# Minibinder variants against ribosomal protein uL4

The target is large ribosomal subunit protein uL4 from Bifidobacterium longum. All structures and binding outcomes here are computed, not measured.

Target sequence: MANVTLNVTDAKGQATGTVEAPEALFGVSAEDVQAHIPLIHQVVTAQLAAARQGTHATKTRGMVSGGGKKPWKQKGTGRARQGSIRAPQWYHGGTVFGPQPRDYSQRTPKKMKAAALRYALSDRANAGRVAVVEFGITEPSTKAAVAALAPITADKFTTVVFTRDNINEWLSVRNIPTVHPIFVDQLNTYDVITSQYVVFTKEAFEAFVAAKTEPKEA

Starting design: SSAQSEAMQLLILKEIIAFFEREQEEIEEWIKEEAGGDKEKEREFRRELRALPAWQAFIKEYERIKRVFAHWLKDYEEAVKEEAEEEAEQ

Co-folded model of the target and the binder:
């Protein structure tokens, strides 16, 4: 009752083993997920607000005082592209594009962020859209990665979660248009909500569960 | 229902798309204000913006989210069609 069990599948779709996770992480009931859609929305909105502050944040000194100075750009929401929507800065030097900065940030308690992620993952799991895969890839091969994912995701938009030891698998998927590859420490509510499927390597699933079920020092 | 679940997902995606569109509108307004009506200055600002890797990544993510929405919309339309066919057979 405290745990759910997921099958691990190989590149051919065969179950080769199991992994376990707390029910609170992937097994929240559909009713409880539905009741917490506003929480998911609030956390995503806060992520977007933080990204917006990044796109505006450095206009202050250079742009306010010298409005006609040559603009330069900060990086926009590039962090969202790399597994988080916290933007890298559009800023190099003293000028940035955009209106006068305001504090758009919203404080989101750590516990609310963690809860939103659990509800979002449970939503996908309840729909059969969470999978754990052993790709079996020892040298980078996009063809092999597509073949391993297709029976699971039907080529739908998918966030694929890796450990940093899964470098061959990561290199194999990074050019697939429907795949958003991230590392396990980067997994967040925005990336789940903007994907139809969430796929973990076995190693990434185990690392994720371990990180989410053990207390951490402050 | 399946159609109801897909509709809620579409609403969240629409709000994300609106965020990206508002950011683009705000930057365009900023460009016009800073250029003070000078069309050559506006063109220069737009060229510099388009050359930024951060802006390119922003636009790439915007285009990706629009594709996700289009795929989910297709799933929604299929779910609605299936429910209508079930009701007609009752």
């Amino acid at each position: 009752m405290a745990n759910v069990t997921l099958n691990v599948t190989d590149a051919k779709g065969q179950a080769t083993g199991t992994v376990e996770a707390p029910e609170a992480l992937f097994g929240v009931s559909a009713e409880d997920v539905q009741a917490h859609i506003p929480l998911i929305h609030q956390v995503v909105t806060a992520q977007l607000a933080a990204a917006r502050q990044g796109t505006h944040a450095t206009k202050t000194r250079g742009m306010v005082s010298g409005g006609g100075k040559k603009p330069w750009k900060q990086k926009g929401t590039g962090r969202a592209r790399q597994g988080s929507i916290r933007a890298p800065q559009w800023y190099h030097g003293g000028t940035v594009f955009g209106p006068q900065p305001r504090d758009y940030s919203q404080r989101t308690p750590k516990k609310m962020k963690a809860a939103a992620l659990r509800y979002a993952l449970s939503d996908r799991a309840n729909a059969g859209r969470v999978a754990v895969v052993e790709f079996g890839i020892t040298e980078p091969s996009t063809k092999a990665a597509v073949a391993a994912l297709a029976p699971i995701t039907a080529d739908k938009f998918t966030t694929v979660v890796f450990t940093r030891d899964n470098i061959n698998e990561w290199l194999s998927v990074r050019n697939i248009p429907t795949v958003h590859p991230i590392f396990v420490d980067q997994l967040n509510t925005y990336d789940v909500i903007t994907s139809q499927y969430v796929v973990f390597t076995k190693e990434a699933f185990e690392a994720f569960v371990a990180a989410k079920t053990e207390p951490k020092e402050a | 229902s399946s159609a109801q679940s897909e509709a809620m997902q579409l609403l969240i995606l629409k709000e994300i798309i609106a965020f990206f569109e508002r950011e683009q509108e705000e930057i365009e307004e900023w460009i016009k204000e800073e250029a003070g009506g000078d069309k050559e200055k506006e063109r220069e600002f737009r060229r510099e913006l388009r050359a930024l890797p951060a802006w390119q990544a922003f636009i790439k993510e915007y285009e990706r989210i629009k594709r996700v929405f289009a795929h989910w919309l297709k799933d929604y339309e299929e779910a609605v069609k299936e429910e209508a066919e079930e009701e007609a057979e009752q």

The 90-residue binder rests mainly on helices 1 and 3. Along helix 1, Met8, Ile16 and Phe19 meet target Ile37, Val44 and Leu48, while Glu23 and Glu26 pair with target Arg52. Helix 3 covers target Phe157, Thr194 and Gln196.

Each variant is built on the baseline, the best design so far. Residues belong to the binder unless marked as the target's.

## 1. Leu11 and Glu34

This variant has tyrosine in place of Leu11, which has no steady contact, and alanine in place of Glu34, which grazes target Gly67. Neither variant nor baseline is the better predicted binder, so the baseline stays.

Tyr11 finds no partner, and Ala34 only brushes target Met63 and Phe97, probably too lightly to matter.

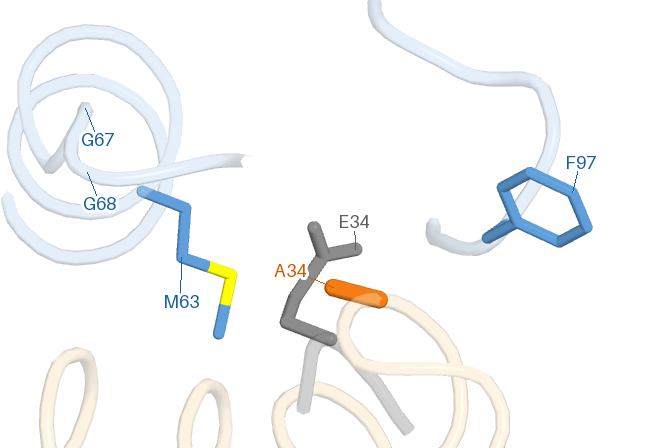
Alanine (new, orange) in place of Glu34 (old, gray), with target Met63, Gly67 and Phe97 (blue). In every panel, a dashed line is a polar contact in that particular model; the description keeps to bonds found in a majority of the models.

## 2. Glu15 and Glu34

Serine in place of Glu15, which packs against and hydrogen-bonds to target His41, accompanies alanine in place of Glu34. The modelled interaction keeps roughly its baseline strength, and neither mutation is kept.

Ser15 retains the hydrogen bond, suggesting that a small hydroxyl side chain suffices. Ala34 makes no lasting contact.

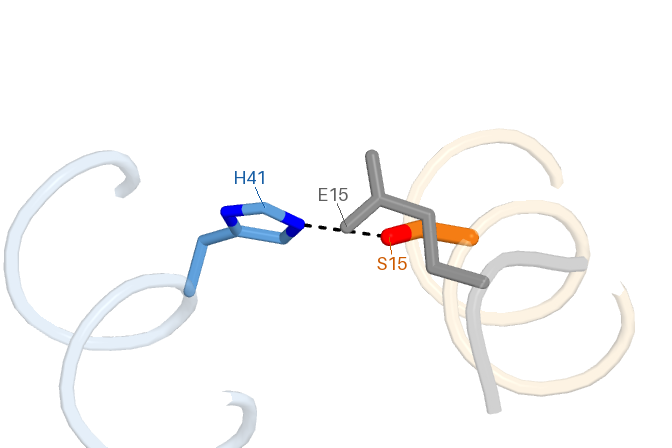
Serine in place of Glu15, with target His41.

## 3. Glu15, Glu25, Glu33 and Glu48

Serine in place of Glu15 returns, with arginine in place of Glu25, Glu33 and Glu48, which all lack steady contacts. Note on this set: it slightly improves predicted affinity, and the variant becomes the baseline.

Ser15 again bonds to target His41, while Arg48 on helix 2 lies against target Met63 and hydrogen-bonds to its backbone. The shifted pose or reduced negative charge may help, but no single mutation can be credited.

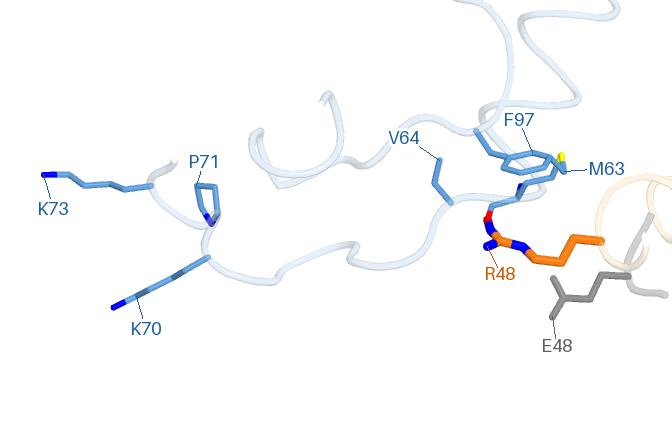
Arginine in place of Glu48, with target Met63, Val64 and Phe97.

## 4. Ile27, Arg47, Arg48 and Val68

Alanine goes in place of Ile27 (against target Lys59 and Pro99), lysine in place of the unengaged Arg47, glutamate in place of Arg48 (on target Met63), and isoleucine in place of Val68 (on target Phe157). Engineered into the baseline, these mutations preserve predicted binding and are not kept.

Ala27 meets target Pro88, Glu48 hydrogen-bonds to target Tyr91, and Ile68 adds target Thr194. The Arg48 contact therefore seems replaceable.

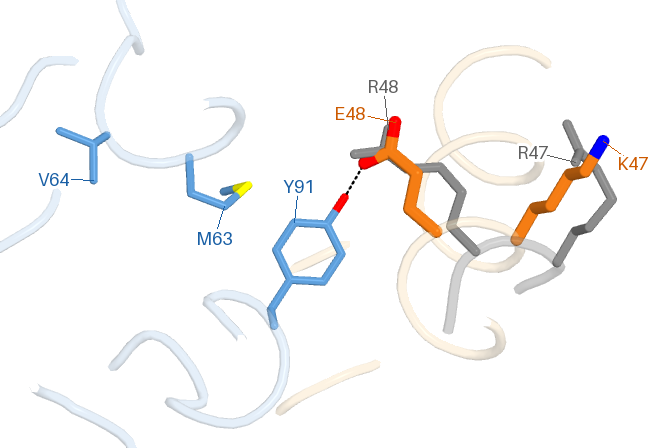
Glutamate in place of Arg48 and lysine in place of Arg47, with target Met63 and Tyr91.

## 5. Lys14, Ile27, Phe45 and Leu52

Alanine in place of Ile27 now comes with arginine in place of the unengaged Lys14, leucine in place of Phe45 (on target Phe97), and methionine in place of loop residue Leu52 (on target Lys59). Of variant and baseline, neither is predicted to bind better, and the baseline stands.

Leu45 reaches target Met63, and Met52 target Thr58 and Gly62. This packing may offset losses such as Glu6's salt bridge to target Arg129.

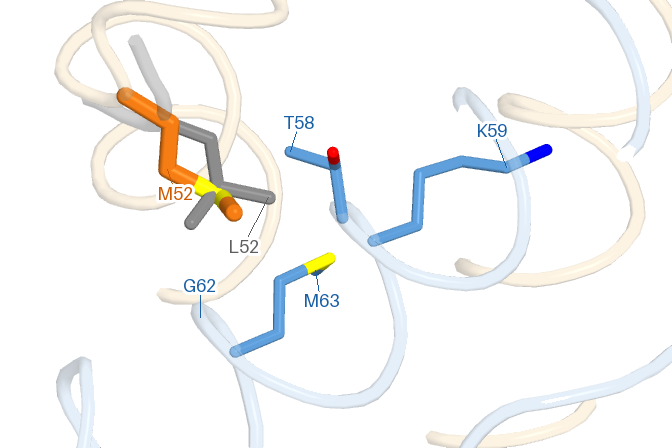
Methionine in place of Leu52, with target Thr58, Lys59 and Gly62.

## 6. Leu11 and His71

Tyrosine goes in place of the unengaged Leu11, and serine in place of His71, which rests on target Phe157. The modelled interaction gains strength over the baseline, and both mutations carry forward.

Tyr11 now packs against target His41, perhaps because Ser15 leaves room that variant 1 lacked. Ser71 keeps target Phe157 and hydrogen-bonds to target Gln196. Elsewhere, Ile12 gains target Ile193, and Asp75 takes over from Glu6 at target Arg129. Either mutation, or both, could be responsible.

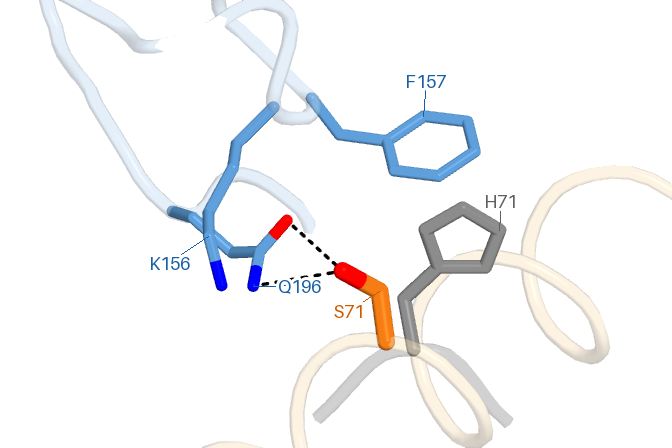
Serine in place of His71, with target Lys156, Phe157 and Gln196.

## 7. Glu34 and Lys41

Alanine in place of Glu34 and leucine in place of Lys41 alter positions without stable contacts. Note on this pair: it leaves predicted affinity about as is, and is set aside.

Ala34 skims target Lys70 and Pro71, and Leu41 leans on target Lys69. Contacts with flexible lysines plausibly add little.

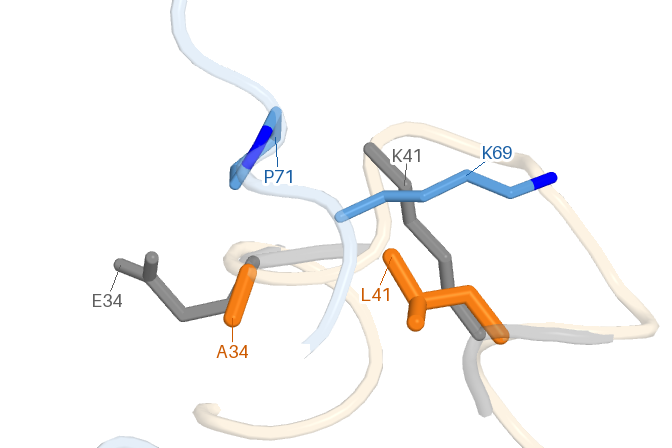
Alanine in place of Glu34 and leucine in place of Lys41, with target Lys69 and Pro71 and the old binder overlaid on the new pose.

## 8. Gln4, Ser15, Arg48 and Arg64

Tyrosine goes in place of both Gln4 (grazing target Gln34) and the now unengaged Arg48, histidine in place of Ser15 (bonded to target His41), and glutamine in place of Arg64 (hydrogen-bonded to target Thr194's side chain and backbone). Of the two designs, the better predicted binder is, slightly, the baseline, which stays.

Tyr4 packs against target Gln34, His15 holds target His41, and Tyr48 covers target Met63, Tyr91 and Phe97. The shorter Gln64 touches target Phe157 but gives up arginine's hydrogen bonding, which may outweigh the added packing.

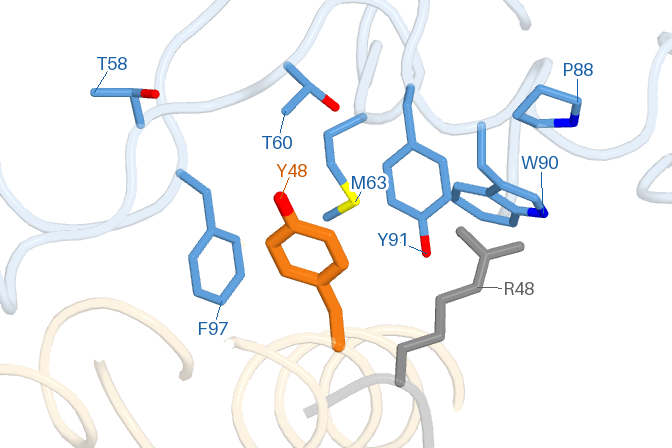
Tyrosine in place of Arg48, with target Met63, Tyr91 and Phe97.

## 9. Ser15, Glu26, Trp30 and Phe45

This variant has glutamine in place of Ser15 (bonded to target His41), tyrosine in place of Glu26 (paired with target Arg52), phenylalanine in place of Trp30 (on target Trp90), and leucine in place of the now unengaged Phe45. The computed interaction holds about level with the baseline, and nothing carries forward.

Gln15 rests on target His41, Tyr26 on target His56 and Lys59, and Phe30 on target Thr60 and Met63. Tyr26 also hydrogen-bonds to target His56, possibly compensating for the lost salt bridge.

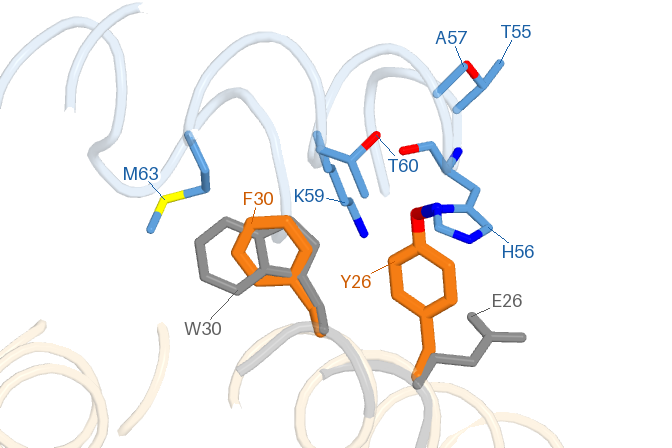
Phenylalanine in place of Trp30 and tyrosine in place of Glu26, with target His56, Lys59 and Met63 and the old binder overlaid on the new pose.

## 10. Glu26, Trp30, Val68 and Trp72

Glycine in place of Glu26 and leucine in place of Trp30 join phenylalanine in place of Val68 (on target Phe157) and histidine in place of Trp72 (on target Arg124, Arg129 and Gln196). Note on these mutations: predicted affinity is about unchanged, so the baseline remains.

Gly26 loses target Arg52 and His72 scarcely reaches target Gln196. Packing by Leu30 on target Val64, and by Phe68 across target Thr194 to Gln196, may make up the difference.

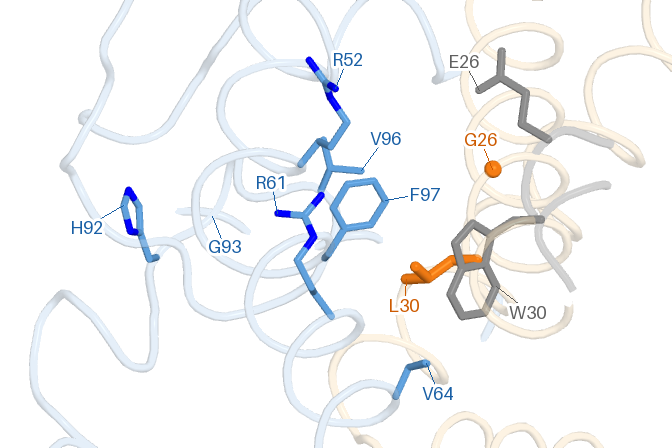
Leucine in place of Trp30 and glycine in place of Glu26, with target Arg52 and Val64.

## 11. Glu6, Ile27, Trp30 and Arg48

Tryptophan goes in place of Glu6 (brushing target Arg129), tyrosine in place of Ile27 (on target Lys59), isoleucine in place of Trp30 (on target Trp90), and methionine in place of the unengaged Arg48. Built into the baseline, these mutations probably loosen predicted binding and are dropped.

Trp6 has no partner, while Tyr27, Ile30 and Met48 touch the target between Ala87 and Pro99. The pose shifts, and Ile12 and Glu61 lose their packing on target Ile193 and Tyr190, which may matter more.

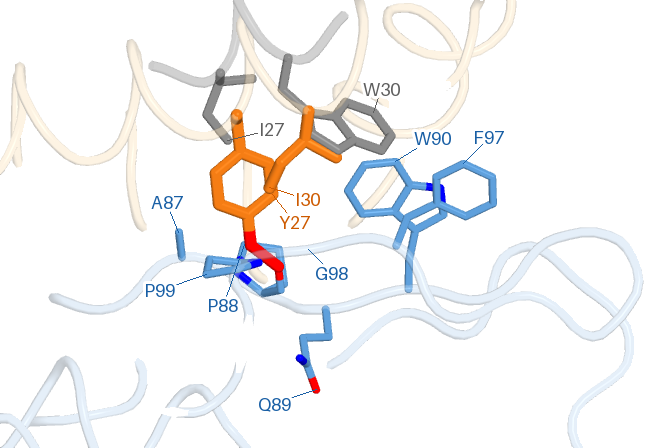
Tyrosine in place of Ile27 and isoleucine in place of Trp30, with target Pro88, Trp90 and Pro99.

## 12. Ser2, Glu34, Phe45 and Trp72

Leucine goes in place of Ser2 and Phe45, and alanine in place of Glu34, all without steady contacts. Valine goes in place of Trp72, which spans target Arg124, Arg129 and Gln196. Of the two designs, the better predicted binder is the variant, which becomes the baseline.

Val72 keeps only target Gln196, and the other new side chains contact little or nothing, so their contacts do not explain the gain. The shifted pose might: Gln4 and Ser5 hydrogen-bond to target Gln34 and Arg124, and Glu6 regains target Arg129.

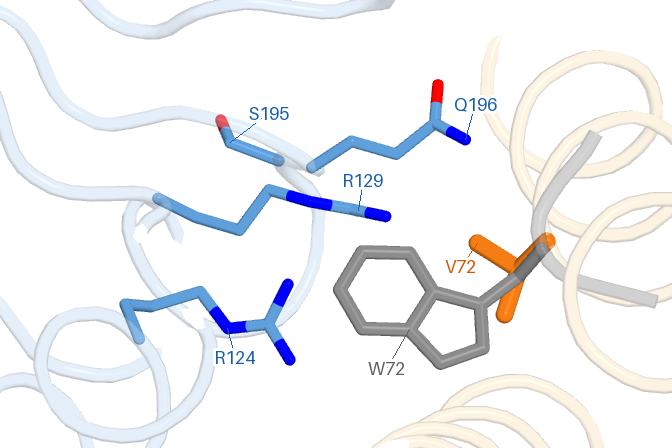
Valine in place of Trp72, with target Arg124, Arg129 and Gln196.

## 13. Ala54 and Ser71

Valine goes in place of the unengaged Ala54, and glutamine in place of Ser71, which contacts target Phe157 and Gln196. The predicted interaction keeps about the strength of the baseline, which stays.

Val54 meets target Thr55 and Thr58. Gln71 retains serine's partners without the hydrogen bond, suggesting that packing can stand in for it.

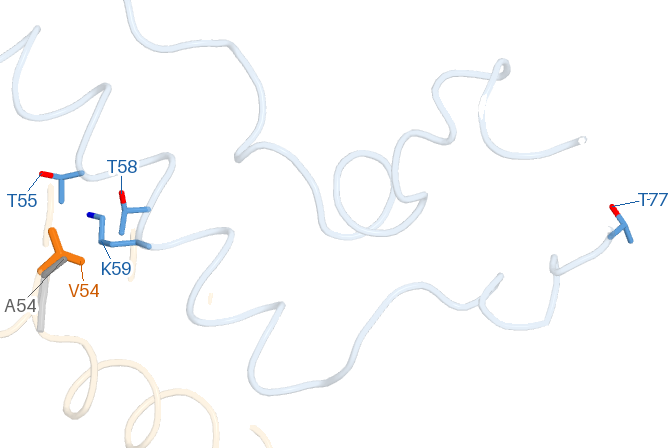
Valine in place of Ala54, with target Thr55 and Thr58.

## 14. Leu13, Trp30, Ala57 and Val68

Valine goes in place of Leu13 (on target Thr194), aspartate in place of the currently unengaged Trp30 and Ala57, and methionine in place of Val68 (on target Phe157). Introduced into the baseline, these mutations roughly preserve modelled binding and are not kept.

Asp30 touches target Met63, Asp57 forms a salt bridge with target Arg86, and Met68 adds target Thr194. Val13 and Arg64 give up packing and a hydrogen bond at that threonine, so the changes may cancel.

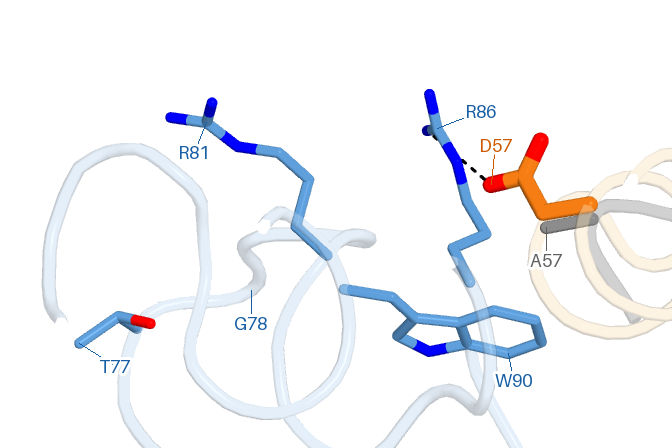
Aspartate in place of Ala57, with target Arg86 and Trp90.

## The best design and what the target favors

Variant 12 is the best overall, predicted to bind far better than the start. It carries Leu2, Tyr11, Ser15, Arg25, Arg33, Ala34, Leu45, Arg48, Ser71 and Val72.

Final sequence: SLAQSEAMQLYILKSIIAFFEREQREIEEWIKRAAGGDKEKERELRRRLRALPAWQAFIKEYERIKRVFASVLKDYEEAVKEEAEEEAEQ

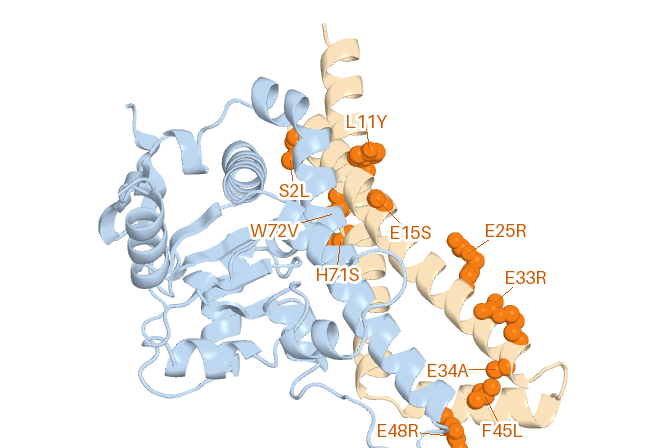
The final complex, with the target pale blue, the binder pale orange and side chains differing from the start as orange spheres.

The predictions favor a hydrophobic face on helix 1. Met8, Tyr11, Ile12, Leu13, Ile16 and Phe19 cover the target's helical Ile37, His41, Val44, Leu48, Ile193 and Thr194, with a small polar Ser15 alongside. Hydrogen-bonding Ser5 and Gln9 suit target Arg124, and acidic Glu6, Glu23 and Glu26 complement target Arg129 and Arg52.

On helix 3, they favor Glu61 and Arg64 hydrogen-bonding to target Tyr190 and Thr194, and a hydrophobic residue at 68. Compact Ser71 and Val72 sit beside target Gln196, and acidic Asp75 pairs with target Arg129 and Lys156.

Extra contacts with target residues 55 to 99 bring no consistent predicted benefit. Although grouped mutations leave individual causes uncertain, the predictions argue against adding bulk there at the cost of Arg64's hydrogen bonding or the packing around target Tyr190 and Ile193.